Scientist: The target is a putative URI-domain endonuclease from Bacteroidota.

Target sequence: MFRPHYIYILRSQQDGTYYKGYTENYLRRLAEHNNGKSEFTSGKIPWELIYVEELPDIRSALIREKKLKKCKKEYFEWLVLQSSNVLNGNS

Starting nanobody, numbered sequentially along the chain: QVQLQESGGGLVQPGGSLRLSCAASGSVSSLALRGWYRQAPGKQREPVAISYSSGGGFYAEPVKGRFTISRDNAQNKVYLQMNSLKPEDTAVYYCWLFDQRRLQNSWGQGTQVTVSS

Co-folded model of the target and the binder:
Amino acid sequence: MFRPHYIYILRSQQDGTYYKGYTENYLRRLAEHNNGKSEFTSGKIPWELIYVEELPDIRSALIREKKLKKCKKEYFEWLVLQSSNVLNGNS
Amino acid sequence: QVQLQESGGGLVQPGGSLRLSCAASGSVSSLALRGWYRQAPGKQREPVAISYSSGGGFYAEPVKGRFTISRDNAQNKVYLQMNSLKPEDTAVYYCWLFDQRRLQNSWGQGTQVTVSS
């Protein structure tokens, strides 16, 4: 059974706070955040999905997620425009 | 399906300015991402600027400080102010919209920008 591995970045529309996470389904996960199903993010709804990256396996994805949690916002602002972003119209 | 229409392209000398405008028709989600891409001859289409729904934007490095994206949500428009234009900016510029609720990309037909003496 094929299972995709995504890391993603959300931006809060309330205050611009970034949230980084891992998922197998980024659209379901976005809906969960915006329906208040996550304690950490429920206080800053609504969220918008700005970055999604697919990794080949869960180990790669978790390593990538951990790295993103240590990065500065300037890196995320650069990332949004890269071809690795599946939301990029160049897919 | 949202339809996008660009305007404001043209021929301009190096150092000049242009303002691109993009009108959207149809139902547009408040969570939609809006942006501008460009495609130069023989190259792949590349992102130029992306505006998130709450305002502000992300800019490609070659255009930082020269281009400004803005949006008017009440009129369903997005703009690209292009200053200090260079020959390297010559491309077809495409308006783009991503509807996060419908998971749909929408593209305009493109507007030519030519920077040449």

Colleague: Every structure and binding outcome here is a prediction from a modeled interface, not a measurement.

Scientist: Is the mutant with Arg101→Leu and Asn105→Gln, both in the binder's CDR3, a gain or a loss for binding?

Colleague: A large predicted gain, so it becomes the parent. Neither old side chain holds a steady contact, nor does Leu101, and Gln105 only grazes the target's Leu87. Elsewhere, the binder's Ser30 gains a backbone hydrogen bond to target Gln13, and its Leu31 settles against Gln13 and Pro46. The benefit may be indirect, and neither mutation can take sole credit.

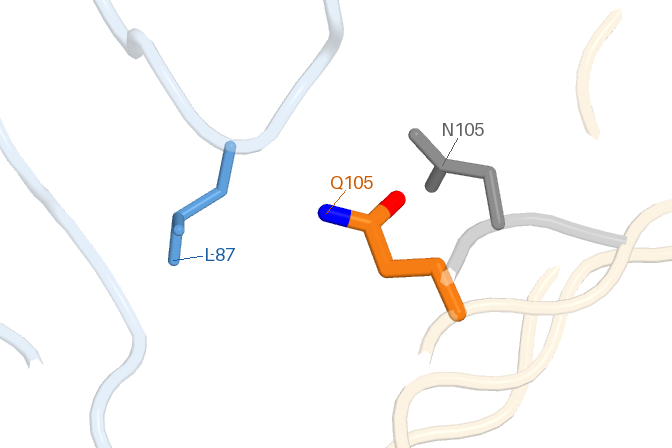
Asn105→Gln beside target Leu87, with the old side chain gray, the new one orange and target residues blue. These views use one predicted model apiece and draw its polar contacts as dashes; some don't hold up in repeat predictions, and the text doesn't count them.

Scientist: True or false: relative to the parent, Gly56→Ala in CDR2 favors binding.

Colleague: False; it is predicted to disfavor binding heavily, so the parent stays. Gly56 has no lasting contact, and alanine merely brushes target Arg11, while the new Ser30 and Leu31 contacts disappear. Glycine allows backbone angles that alanine resists, so the loop's shape may depend on it.

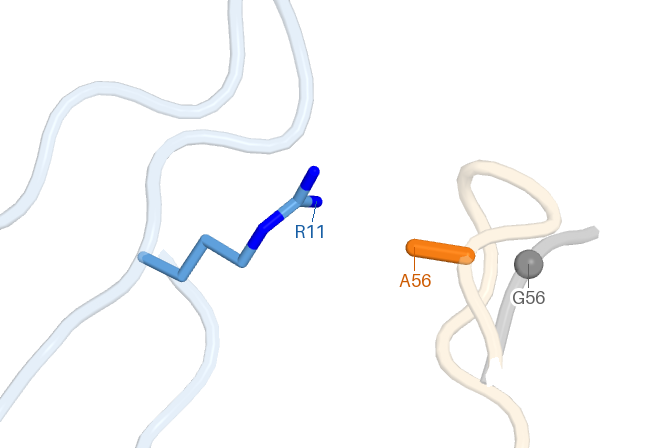
Gly56→Ala near target Arg11.

Scientist: True or false: with Leu31→Met and Leu33→Ser in CDR1, plus Tyr52→Ile in CDR2, the binder no longer binds as well.

Colleague: True, it is predicted to bind less well, and the parent stands. On the target, Met31 keeps Pro46 but trades Gln13 and Glu48 for Trp47. Ser33 hydrogen-bonds to Glu48 where leucine lay against Glu48 and Ile50, and Ile52 adds those residues to tyrosine's Arg11 contact. With gains and losses so mixed, no single cause emerges.

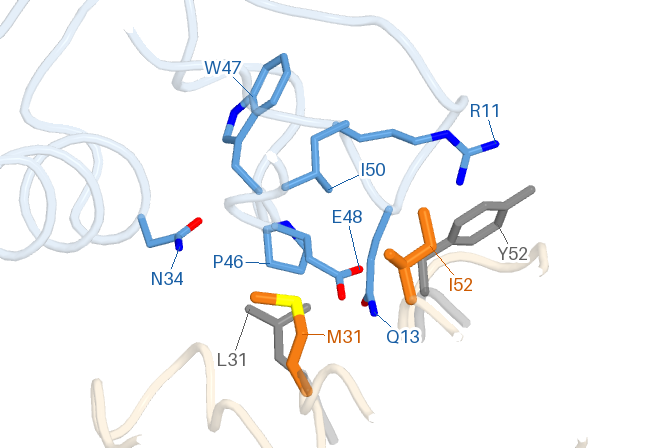
Leu31→Met and Tyr52→Ile among target Arg11, Gln13, Pro46, Trp47, Glu48 and Ile50.

Scientist: Does Tyr59→Gln in CDR2 with Trp96→Tyr in CDR3 represent an improvement?

Colleague: No, a predicted regression, and both are dropped. Before and after, position 59 only skims target Leu81 and position 96 target Leu87, so their own contacts explain little. The binder's Leu33 leaves target Glu48 and Ile50, suggesting a shift in how the loops sit.

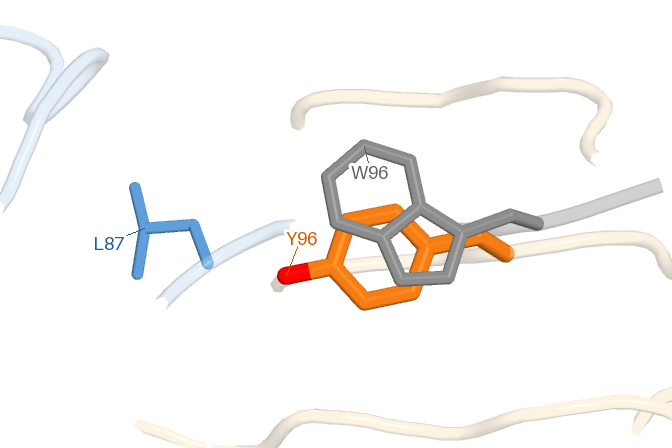
Trp96→Tyr beside target Leu87.

Scientist: Should Gln100→Asn in CDR3 be avoided?

Colleague: In this parent, yes; predicted binding drops, so glutamine stays. Gln100 rests against the target's Leu30, Glu48 and Leu49 and hydrogen-bonds to the Leu49 backbone. Asparagine, one carbon shorter, keeps that bond and Leu30 but loses the other packing. Its reach may be insufficient in this setting.

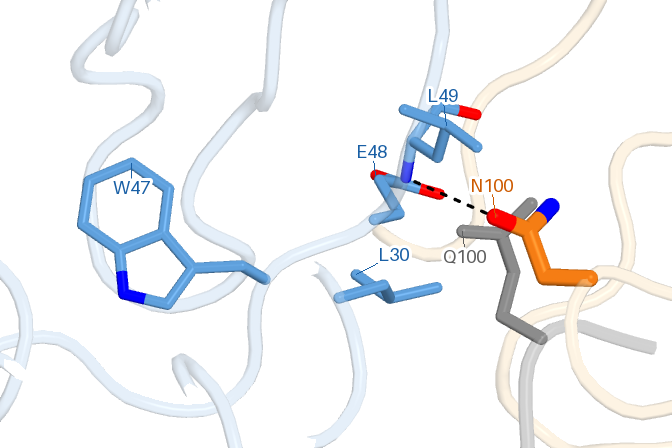
Gln100→Asn with target Leu30, Glu48 and Leu49.

Scientist: Is Ser53→Gln in CDR2 with Gln100→Arg an upgrade over the parent?

Colleague: No, it's a steep predicted downgrade, and it is discarded. The mutant has no reliable modeled placement, so only the old contacts offer clues. Ser53 hydrogen-bonds to target Gln13 and Glu48, and Gln100 to the target's Leu49 backbone. Longer side chains may not fit these close polar contacts, though either mutation could be responsible.

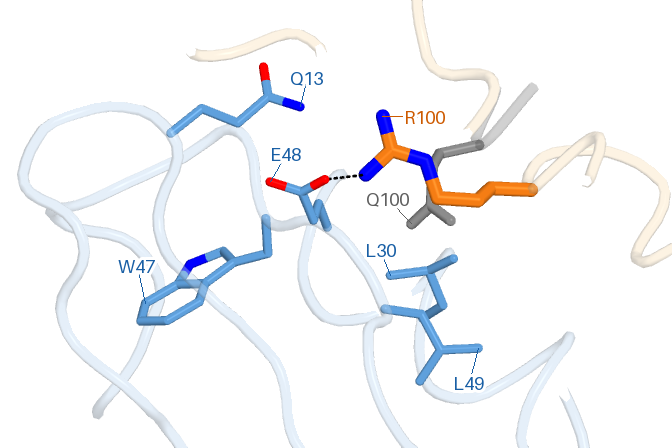
Gln100→Arg with target Leu30, Glu48 and Leu49.

Scientist: Would you call Leu33→Thr a gain or a loss?

Colleague: A large predicted loss, leaving the parent unchanged. Leu33 covers Glu48 and Ile50 on a target strand, and the smaller, more polar threonine offers less nonpolar surface. That could matter in this parent, but the mutant's position on the target is too uncertain to show it.

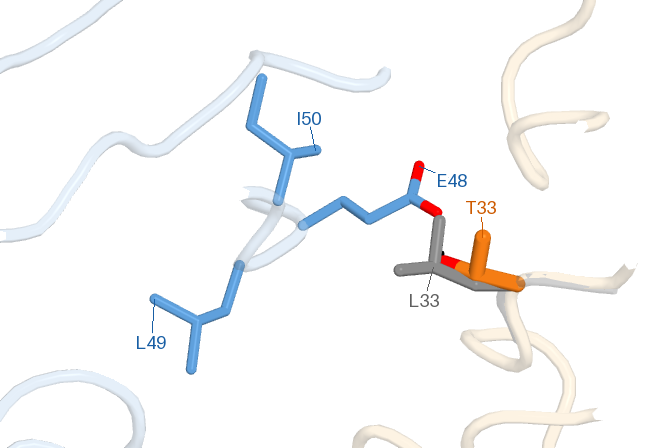
Leu33→Thr near target Glu48, Leu49 and Ile50.

Scientist: True or false: Phe58→Val in CDR2 favors binding.

Colleague: True, by the prediction, and this mutant is the new parent. Phenylalanine touches target Ile50 and the helix bearing Glu77, Val80 and Leu81. Valine gives up Ile50 but stays on the helix, while the binder's framework residues Tyr37 and Arg45 gain hydrogen bonds to the target's Gly89 backbone and Asn90, respectively. A smaller hydrophobic group may let the framework settle closer.

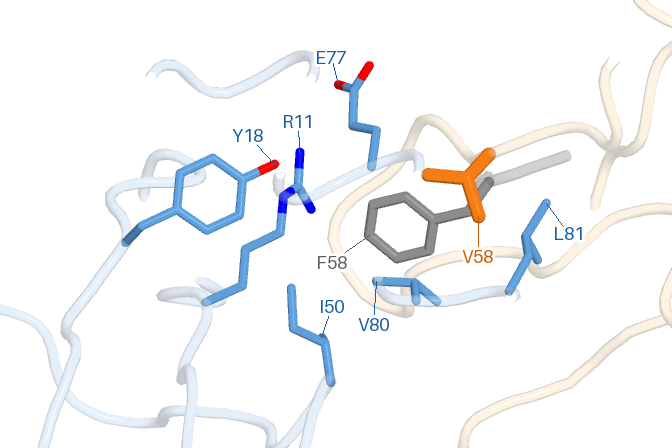
Phe58→Val with target Ile50, Glu77, Val80 and Leu81.

Scientist: True or false: with Ser54→Asp in CDR2, the binder no longer matches the parent's binding.

Colleague: False; it is predicted to bind better, and Asp54 is carried forward. Serine hydrogen-bonds to target Arg11, whereas aspartate forms a salt bridge with it. Asp54 also stays against target Gln13 and adds a backbone hydrogen bond there. Pairing opposite charges plausibly outweighs the hydrogen bonds lost nearby.

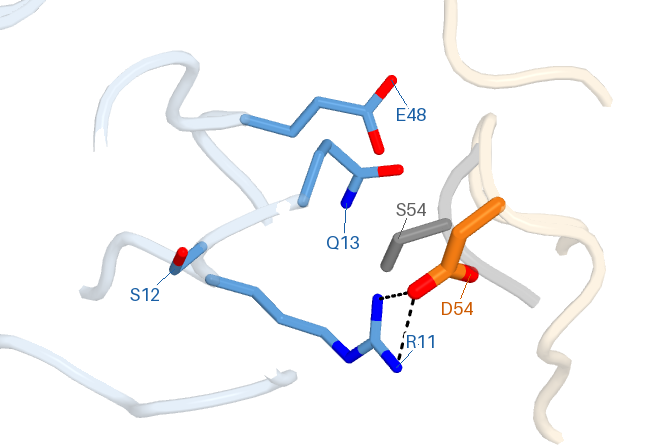
Ser54→Asp with target Arg11 and Gln13.

Scientist: Does Tyr52→Leu with Phe98→Asp in CDR3 improve binding?

Colleague: No, it's a severe predicted regression, and neither is kept. No dependable complex emerges. In the parent, Tyr52 lies against target Arg11 and Ile50, and Phe98 against target Leu27 and Leu87. Both rings go, and a charge among leucines would be costly, but the two effects can't be separated.

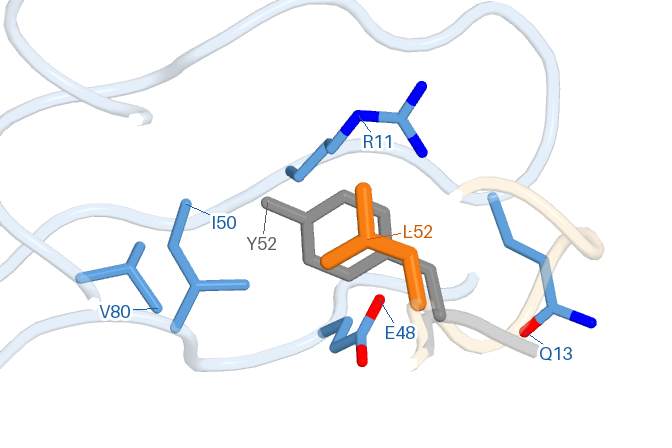
Tyr52→Leu near target Arg11, Glu48 and Ile50.

Scientist: Should the combination of Leu31→Asn, Phe98→Pro and the binder's CDR2 mutation Ile50→Leu be avoided?

Colleague: Yes, predicted binding falls, so the parent holds. Leu50 sits more firmly on target Leu81 than isoleucine does. However, Asn31 has only glancing contacts where leucine rested on target Pro46 and Glu48, and Pro98 loses target Leu27 and scarcely reaches Leu87. The lost hydrophobic packing probably exceeds the gain.

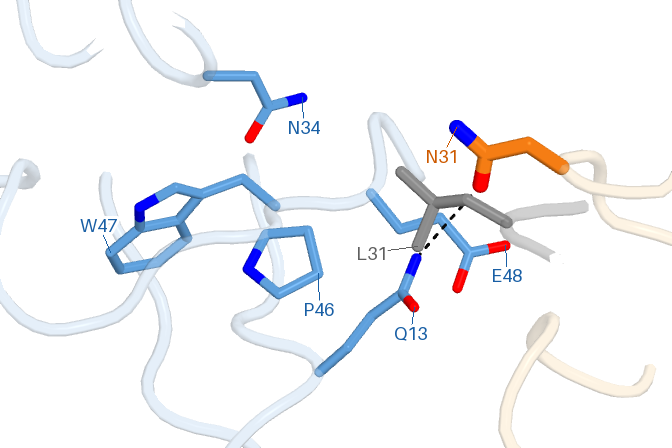
Leu31→Asn near target Gln13, Pro46 and Glu48.

Scientist: With Val58 and Asp54 now in place, is Gln100→Asn an upgrade?

Colleague: No, it's a predicted downgrade again, and Gln100 remains. The hydrogen bond to the target's Leu49 backbone survives, as does packing with Glu48 and Leu49, but this time Leu30 is lost. The shorter amide seems to cover less of the site.

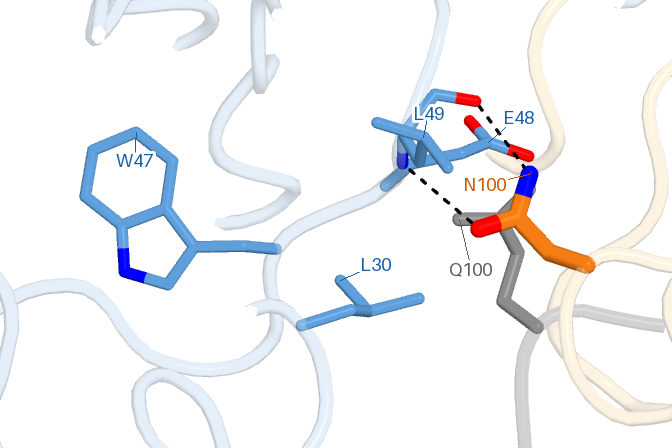
Gln100→Asn in the newer parent, with target Leu30, Glu48 and Leu49.

Scientist: Is Leu31→Val with Gln100→His a gain or a loss?

Colleague: A large predicted loss, so both are set aside. Val31 loses target Pro46 and only brushes Gln13 and Glu48. His100 makes faint contact with target Leu27, Leu49 and Leu87, without the amide's backbone hydrogen bond. The binder's Asp54 also leaves target Gln13, so the fit appears to loosen across the loops.

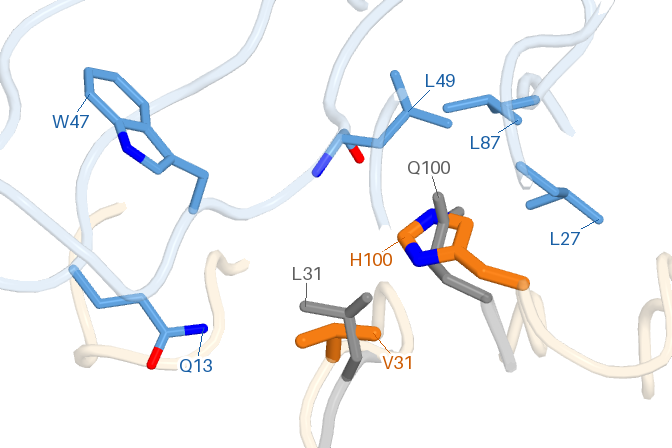
Gln100→His and Leu31→Val, with the old binder overlaid on the new pose, near target Gln13, Leu27, Leu49 and Leu87.

Scientist: True or false: Leu33→Met with Tyr52→Arg favors binding.

Colleague: False; the pair is predicted to disfavor it, and the parent stays. Met33 keeps target Glu48, but both positions lose target Ile50. Arg52 forms a salt bridge with target Glu77 while sitting close to the positively charged Arg11. Repulsion and lost packing may outweigh the new bridge.

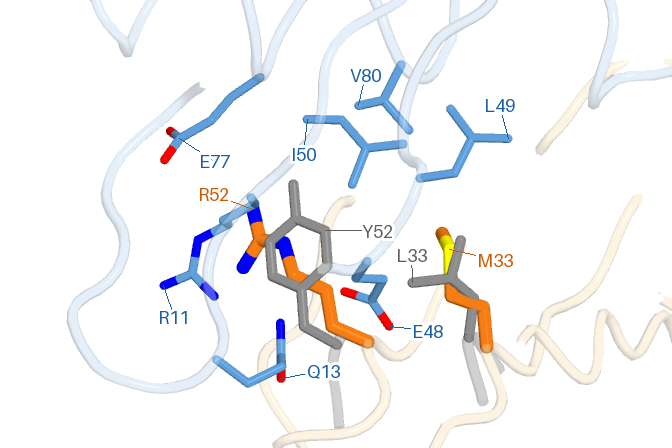
Tyr52→Arg and Leu33→Met with target Arg11, Glu48, Ile50 and Glu77.

Scientist: True or false: with Val28→Ile in CDR1, Leu33→Thr and Gln100→Asn, the binder no longer binds as well as the parent.

Colleague: False; it is predicted to bind better, and all three enter the parent. Position 28 has no stable contact either way. Thr33 swaps leucine's packing for a hydrogen bond to target Glu48. Asn100 loses packing with target Leu49 but keeps the bond to its backbone and still lies against Leu30 and Glu48. The binder's Tyr52 also gains contact with Glu48. Thr33 and Asn100 each fared worse alone in earlier parents, so their value seems to depend on context, and the contacts don't reveal which change tips the balance.

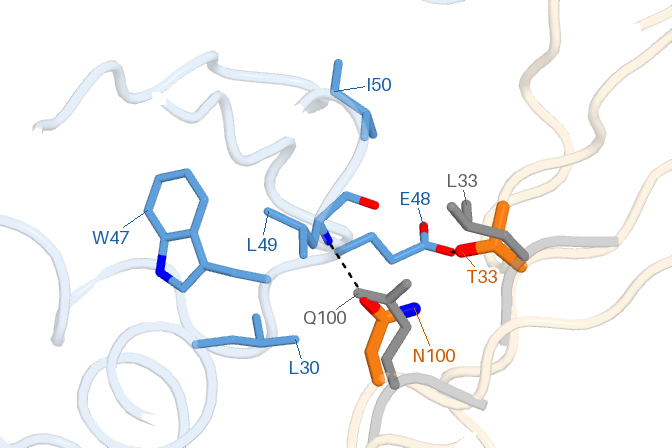
Gln100→Asn and Leu33→Thr with target Leu30, Glu48, Leu49 and Ile50.

Scientist: Does the mutant with Asp54→Ala, Asn100→Asp and Leu101→Thr represent an improvement?

Colleague: No, a major predicted regression with no trustworthy placement, so none is kept. Alanine cannot form the salt bridge to target Arg11. Asp100 would put a negative charge beside target Glu48 and lacks the amide's hydrogen-bond donor. Leu101 only grazes target Asn34, making the other two likelier causes, though neither is isolated.

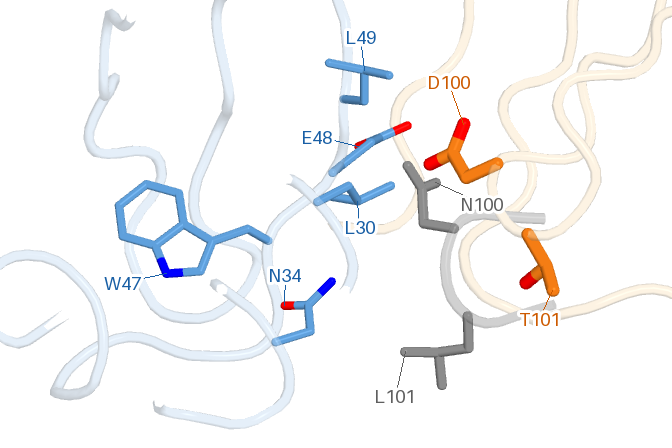
Asn100→Asp and Leu101→Thr near target Leu30, Asn34, Glu48 and Leu49.

Scientist: Which design is best overall?

Colleague: The one carrying Val28→Ile, Leu33→Thr, Ser54→Asp, Phe58→Val, Gln100→Asn, Arg101→Leu and Asn105→Gln. It is predicted to bind far better than the start, with a confidently modeled interface.

Final sequence: QVQLQESGGGLVQPGGSLRLSCAASGSISSLATRGWYRQAPGKQREPVAISYSDGGGVYAEPVKGRFTISRDNAQNKVYLQMNSLKPEDTAVYYCWLFDNLRLQQSWGQGTQVTVSS

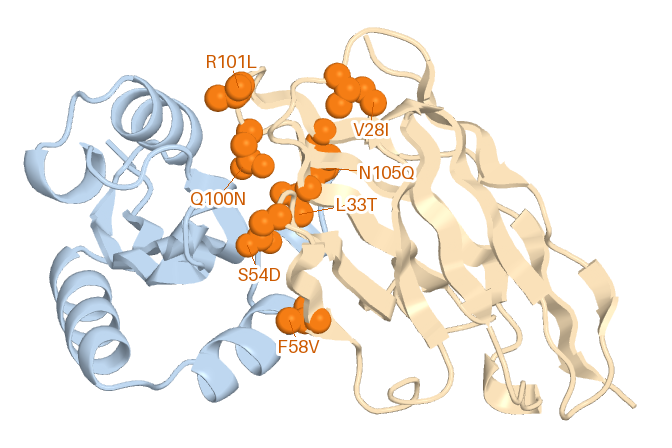
The final complex, with the target pale blue, the binder pale orange and side chains that differ from the start as orange spheres.

Scientist: What does this target want from a binder?

Colleague: The predictions favor close polar contacts around the target's Arg11, Gln13, Glu48 and Leu49. On the binder, that means aspartate at 54 for Arg11, a small hydroxyl at 53 for Gln13 and Glu48, and a neutral amide at 100 for the Leu49 backbone. Whether glutamine or asparagine suits 100 depends on the other residues, as does the choice at 33 between leucine's packing and threonine's hydrogen bond.

Around these, they favor hydrophobic cover: the binder's Leu31 on target Pro46, Tyr52 across target Arg11 and Ile50, a compact Val58 by target Leu81, and Phe98 and Leu103 on target Leu27 and Leu30. The framework contributes too, with Tyr37 hydrogen-bonding to target Asn88.

They favor keeping Gly56, and the Leu101 and Gln105 pair, despite little direct contact. Judging from combined mutants, they disfavor shrinking Leu31, losing the rings at 52 and 98, placing a positive charge beside target Arg11, and replacing the amide at 100 with a charged side chain or histidine.